Client: What is the target, and where does the binder sit on it?

Consultant: It is a YlbF family regulator from a Syntrophomonadaceae bacterium. The site lies across helices and mixes hydrophobic side chains with polar and charged ones. The binder is a nanobody.

Client: This is the target sequence: MSVFQKAKELALEIKQSQEYQEVRRTGQDVQNNEEARQIVEDIQNAQAQIEFFQNSGMPPSEEQIEEFNNIRLKMQGNSLIQAYLKAQDDYSQLMQQINQSISDEVNN

And this is the starting nanobody: QVQLQESGGGLVQSGGSLRLSCAASRNLFMLFLVGWYRQAPGNQRELVASITASGRTLYVDSVKGRFTISRDIAENTVYLQMNSLNPEDTAVYYCKGTRLTLSGTVSYWGKGTQVTVSS

Computed backbone of the complex, before any changes:
Amino acid sequence: MSVFQKAKELALEIKQSQEYQEVRRTGQDVQNNEEARQIVEDIQNAQAQIEFFQNSGMPPSEEQIEEFNNIRLKMQGNSLIQAYLKAQDDYSQLMQQINQSISDEVNN
Amino acid sequence: QVQLQESGGGLVQSGGSLRLSCAASRNLFMLFLVGWYRQAPGNQRELVASITASGRTLYVDSVKGRFTISRDIAENTVYLQMNSLNPEDTAVYYCKGTRLTLSGTVSYWGKGTQVTVSS
């Protein structure tokens, strides 16, 4: 069995993990909820505007900073978004553990 | 690891059209904001257009009326239709996708696709 076949088998097990399935489920929940979707889009758009001004050598205005912070508070208060963020973090920790295990065995 | 795949670049005569594609169909994470950027030799990378998951768009003034960004949610693909191209549009075009994290945002870049407009 080739190393590539083993990698495919690992990927199939990862896709069956609770962490993987929770990212998919919670991401879909955010996409399907108008309020949650709008908050995520608003925070990302606000961040992009700040980056746009910084690239042109101008600091963000006090109004832009306040708007960003207000949207961040809405994000922190939305249970669907918080579940999605936690699921992403849990999946990232799983992948970090898997990568570490591979690295340990290869370099041992 | 999130990967974005650009396609559709090439050589075109002035006044011509190209359609760029940015595919993220295998991304586990939702990319609620996607943008096209370009970089000409000797210049910094600049925003061209962006689109949200709900379809809100933003264009820089130099491309308004000539470029159209669109999104196919089912295919998780973002397009940039570029019409009335001129030599000043010559650049490497990059797709940027952004996802939300607990600590802020994380961005992913494609490898870029060359667009060359001859006079």

Consultant: Residues are numbered sequentially along each chain, not by an antibody scheme. All structures and outcomes here are computed, not measured, and real binding may differ. Each variant is compared with the template, meaning the best design so far.

Client: What does L28I do in the binder's CDR1?

Consultant: Computed binding goes up, and I28 enters the template. Leucine lies against the target's Y20, V23, R24 and Y91, and isoleucine keeps all but R24. Its branch nearer the backbone may suit this patch better, though the contacts alone don't explain the gain.

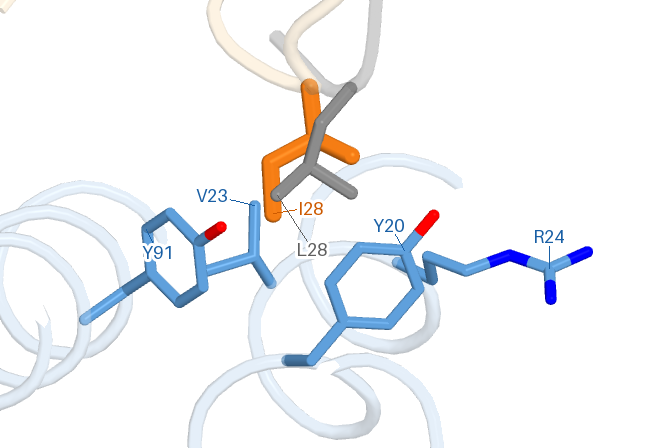
L28I is shown with the old side chain in gray, the new one in orange, and target residues Y20, V23, R24 and Y91 in blue. The close-ups each come from a single predicted structure, whose polar contacts are dashed; some don't hold up in repeat predictions, and the text doesn't count them.

Client: And L58E, in CDR2?

Consultant: It is predicted to be strongly deleterious, so L58 stays. Leucine rests on the target's A48 and F52, whereas with glutamate the binder cannot be placed reliably. A likely reason is the cost of stripping water from a charged group to set it against a nonpolar surface.

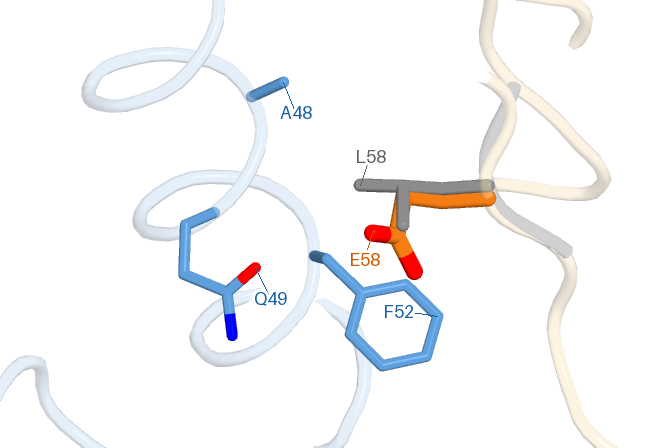
L58E is shown with target residues A48, Q49 and F52.

Client: How does T52I fare in the same loop?

Consultant: Predicted affinity is about the same, and the template keeps T52. Either side chain leans on the target's Q44, although binder F32 loses contact with target Q47. The threonine hydroxyl seems dispensable in this template.

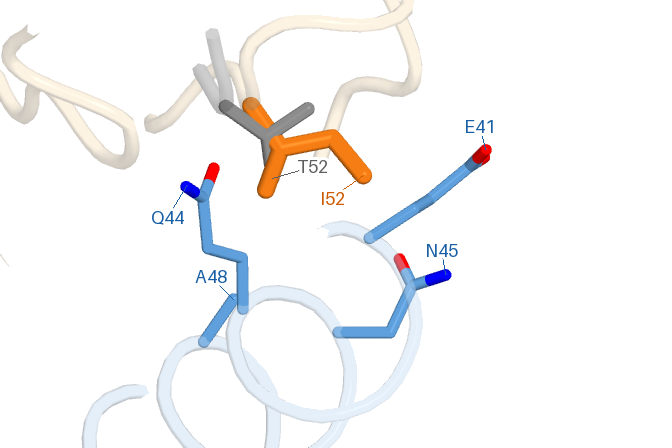
T52I is shown with target residues E41, Q44, N45 and A48.

Client: What about L33Y, in CDR1?

Consultant: The modelled interface deteriorates, so L33 remains. Leucine fits against the target's Q47 and A48, while tyrosine meets Q44 and the binder shifts. Binder L100 gains target V40, but binder F32 leaves Q44 and Q47, and binder S54 leaves E41. The ring may be too bulky for the original arrangement.

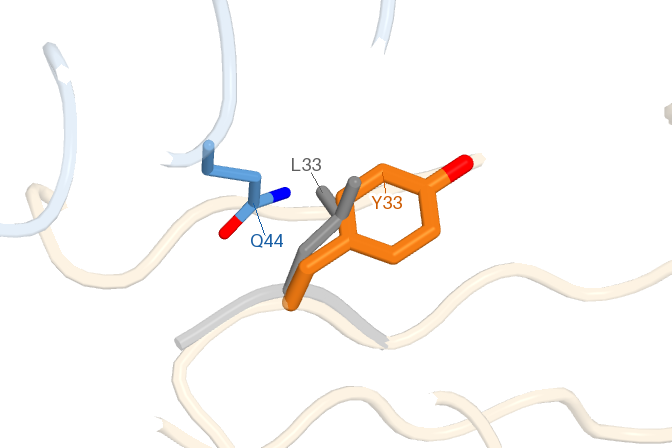
L33Y is shown with target Q44, with the old binder superimposed on the new pose.

Client: What happens with A53S, in CDR2?

Consultant: It is predicted to improve binding, and S53 joins I28 in the template. Alanine hydrogen-bonds to the target's Q44 through its backbone; serine keeps that bond and adds its hydroxyl as a partner for the glutamine. Binder L31 also gains a backbone bond to Q44 and contact with target V30 and Y84, while binder F32 draws back from Q44 and Q47. Better hydrogen bonding around Q44 may account for the benefit.

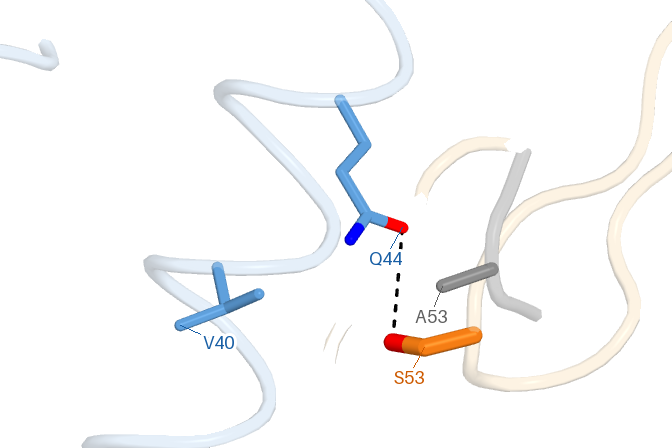
A53S is shown with target residues V40 and Q44.

Client: And F32I, in CDR1?

Consultant: Computed binding goes down, and F32 is retained. Phenylalanine only grazes the target's Q44, and isoleucine presses closer. However, binder L31 loses its backbone bond to Q44 and its contacts with target V30 and Y84. A branch close to the backbone may disturb the neighbouring residue.

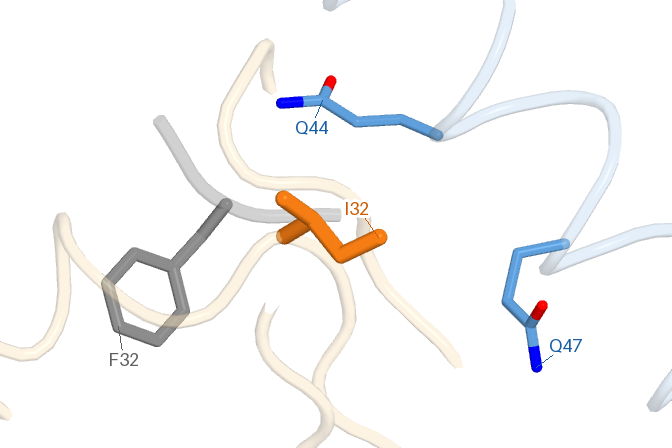
F32I is shown with target residues Q44 and Q47.

Client: Back at binder position 28, what does I28N do?

Consultant: Predicted affinity is higher, so the template now carries N28 and S53. Isoleucine sits against the target's Y20, V23 and Y91. Asparagine keeps V23, reaches Y84, and hydrogen-bonds to Y84 and Q88, while binder L31 loses target V30. An amide can both donate and accept hydrogen bonds, so it plausibly uses polar groups that neither leucine nor isoleucine can satisfy.

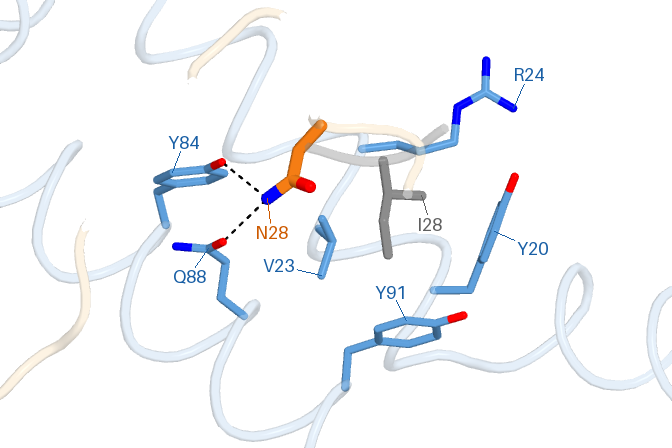
I28N is shown with target residues Y20, V23, R24, Y84, Q88 and Y91.

Client: How about R26K, earlier in CDR1?

Consultant: It is predicted to be neutral, and R26 stays. Arginine skims the target's Q88, Y91 and S92, and lysine only Y91, suggesting a peripheral position. Binder N28 trades its bonds to Y84 and Q88 for the backbone of target V23. Binder L31 regains target V30, and the backbone of binder L102 bonds to target R72. These changes may offset each other.

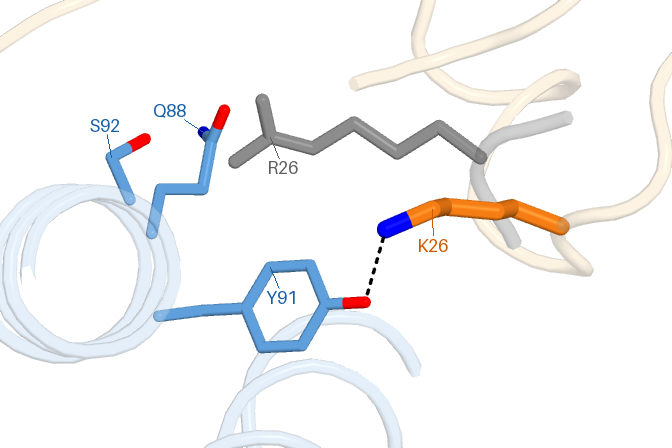
R26K is shown with target residues Q88, Y91 and S92.

Client: What is the outcome of L33G?

Consultant: This mutation is predicted to impair binding and is dropped. Leucine covers the target's Q44, Q47 and A48, while glycine hardly reaches Q44. Binder N28 also loses target V23 and its bonds to Y84 and Q88. Binder M30, L31 and R56 gain contact with target G27, V30 and E41 respectively, but that apparently cannot replace the missing side chain.

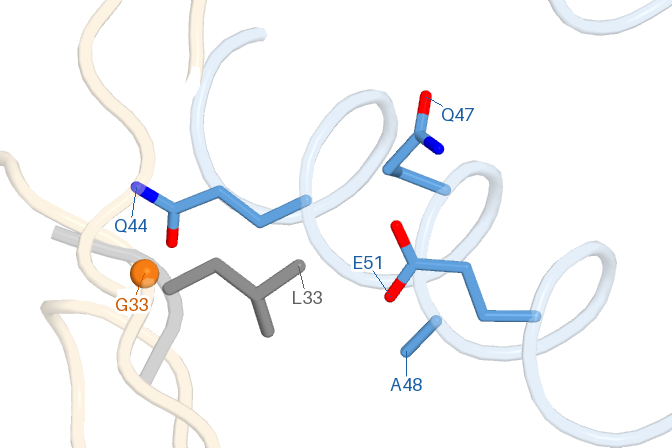
L33G is shown with target residues Q44, Q47, A48 and E51.

Client: Turning to CDR3, what about T98P?

Consultant: Computed binding goes down sharply, so T98 is kept. Threonine has no consistent contact with the target, yet the proline variant has no trustworthy binding position. Proline restricts the backbone and removes its amide hydrogen, so it may distort the base of CDR3.

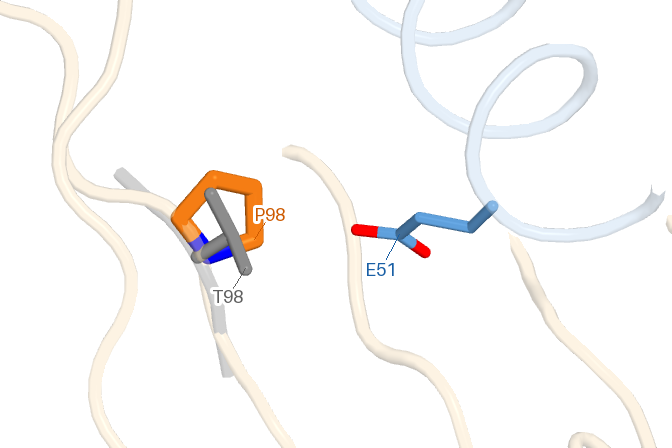
T98P is shown with target E51.

Client: And S103G, further along that loop?

Consultant: The modelled interface holds about level, and the template is unchanged. Serine and glycine both just brush the target's R72, so the side chain probably contributes little. Binder N28 loses contact with target V23 at no evident cost.

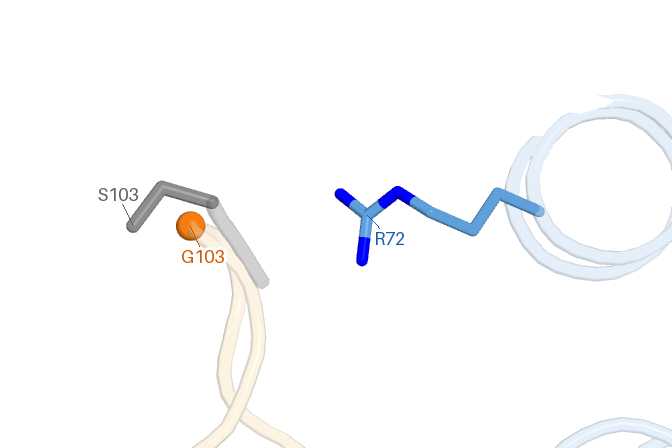
S103G is shown with target R72.

Client: What does T101F do, also in CDR3?

Consultant: Predicted affinity is lower, and T101 stays. Like threonine, phenylalanine makes only glancing contact with the target's M75 and L85. Binder T105 gains a hydrogen bond to target Q47, but binder L100 loses target V40 and I43, and binder N28 loses its bond to Q88. The ring may displace the loop without finding a pocket of its own.

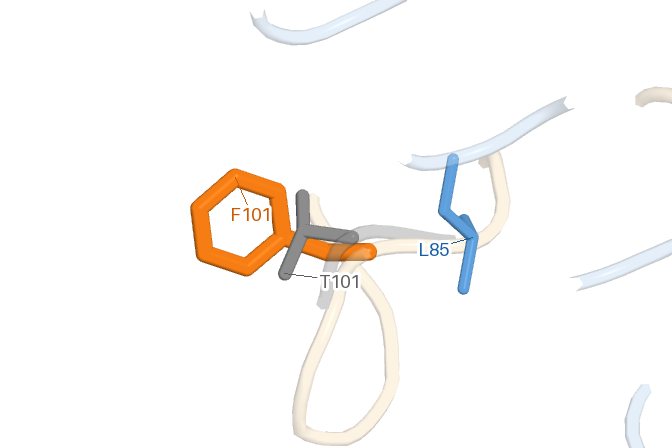
T101F is shown with target L85.

Client: And T101E at the same position?

Consultant: Computed binding hardly moves, so T101 again remains. Glutamate lightly touches the target's L85 and Q88 in place of M75 and L85. Binder L31 gains target V30 and binder L100 gains L85, while binder N28 loses V23 and its bonds to Y84 and Q88. The charge is probably tolerated because it can stay in water.

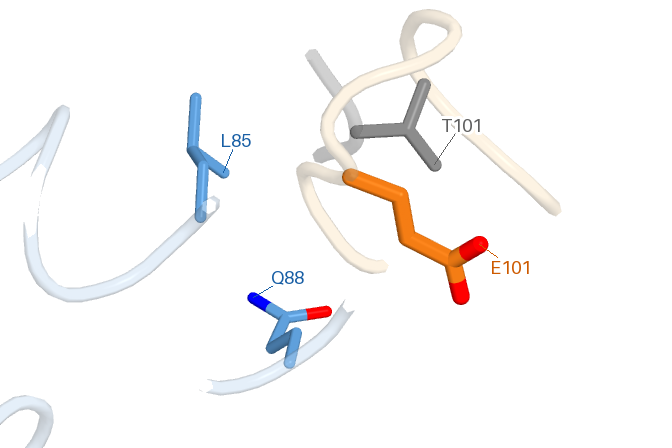
T101E is shown with target residues L85 and Q88.

Client: Returning to CDR1, how does F32L fare?

Consultant: The variant is predicted to be neutral and is not carried forward. Leucine, like phenylalanine, scarcely meets the target's Q44. Binder M30 and L31 gain target G27 and V30, but binder N28 loses V23 and its bonds to Y84 and Q88, and binder R26 nears the likewise positive target R24. Leucine branches further from the backbone than isoleucine, which may be why it is better tolerated.

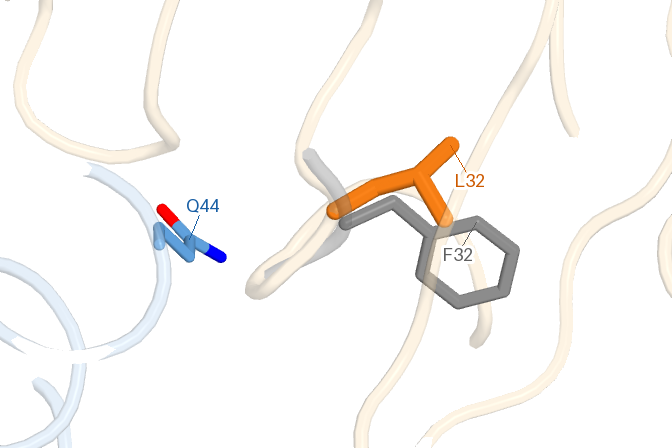
F32L is shown with target Q44.

Client: What about L100S, in CDR3?

Consultant: Predicted affinity is roughly unchanged, and L100 stays. Leucine nestles against the target's V40, I43 and M75, with a backbone bond to Q88. Serine only skirts I43, M75 and L85. Binder R99 gains a hydrogen bond to target S92, while binder N28 loses its bond to Q88. The contacts don't explain why losing that hydrophobic packing costs so little.

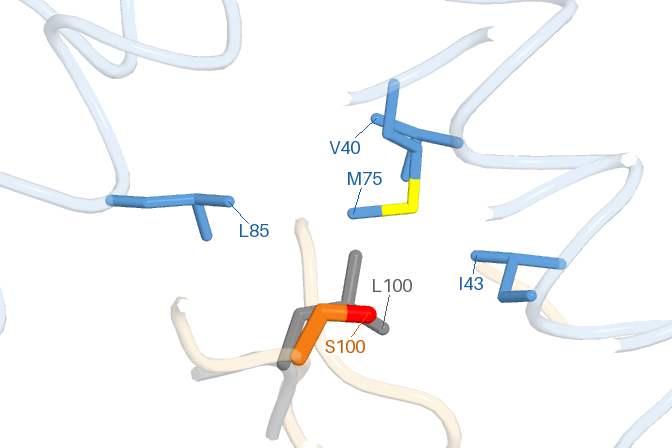
L100S is shown with target residues V40, I43, M75 and L85.

Client: And L33I, in CDR1?

Consultant: It is predicted to be deleterious, so the template keeps leucine. Isoleucine holds the target's Q44 and A48 but misses Q47. Binder T52 loses packing with target E41, binder L58 with target F52, and binder N28 loses its bond to Q88, although binder L102 gains a backbone bond to R72. These side chains are isomers, so shape appears to matter as well as size.

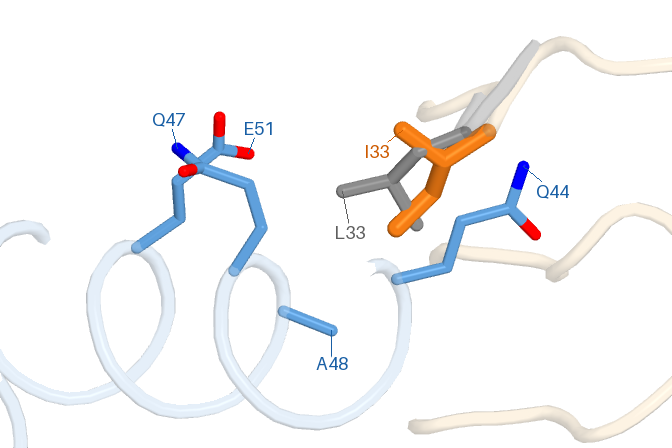
L33I is shown with target residues Q44, Q47, A48 and E51.

Client: What happens with S53A, restoring the original CDR2 residue?

Consultant: Computed binding stays about the same, and S53 is retained. The backbone bond to the target's Q44 survives, the side-chain bond goes, and binder L100 loses target V40. Serine's earlier predicted advantage does not reappear with N28 present, so it may be modest or depend on context.

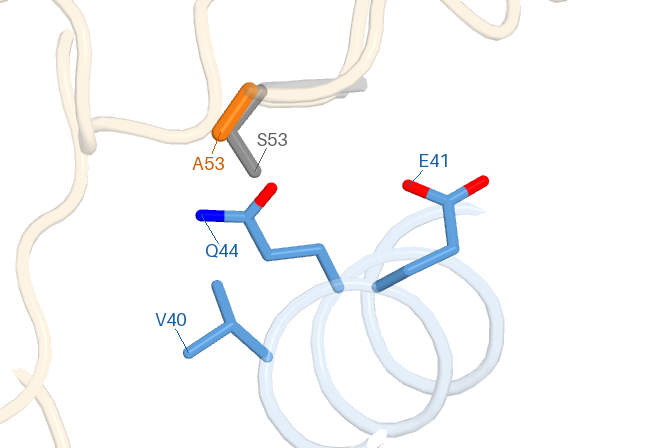
S53A is shown with target residues V40, E41 and Q44.

Client: Which design comes out best overall?

Consultant: The one carrying L28N, reached through I28, and A53S. Its predicted binding is far better than that of the starting nanobody. Its sequence is: QVQLQESGGGLVQSGGSLRLSCAASRNNFMLFLVGWYRQAPGNQRELVASITSSGRTLYVDSVKGRFTISRDIAENTVYLQMNSLNPEDTAVYYCKGTRLTLSGTVSYWGKGTQVTVSS

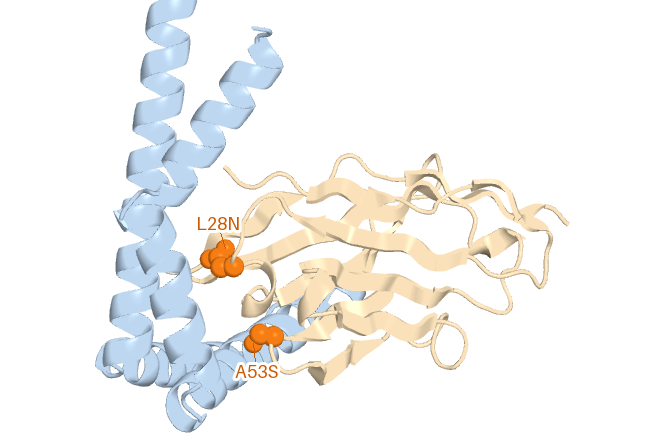
The whole final complex is shown with the target in pale blue, the binder in pale orange, and the side chains changed by L28N and A53S as orange spheres.

Client: So what does this target want from a binder?

Consultant: The predictions favor leucine at binder position 33, against the target's Q44, Q47 and A48, and a nonpolar side chain such as leucine at 58, against A48 and F52. They favor asparagine at 28, near target Y84 and Q88, though its hydrogen bonds vanish in several neutral variants. At 53 they favor a small residue whose backbone bonds to Q44, with serine sometimes ahead of alanine.

In the final model, binder R56 and K96 form salt bridges with target E41 and E51, binder Y37 hydrogen-bonds to E51, and binder L31, L47 and L102 add packing, but no variant tests those positions. Binder positions 26, 52, 100 and 103 tolerate the substitutions tried.

The predictions argue against glutamate at binder position 58 and proline at 98 above all. They also disfavor enlarging, removing or reshaping the leucine side chain at 33, isoleucine at 32, and phenylalanine at 101.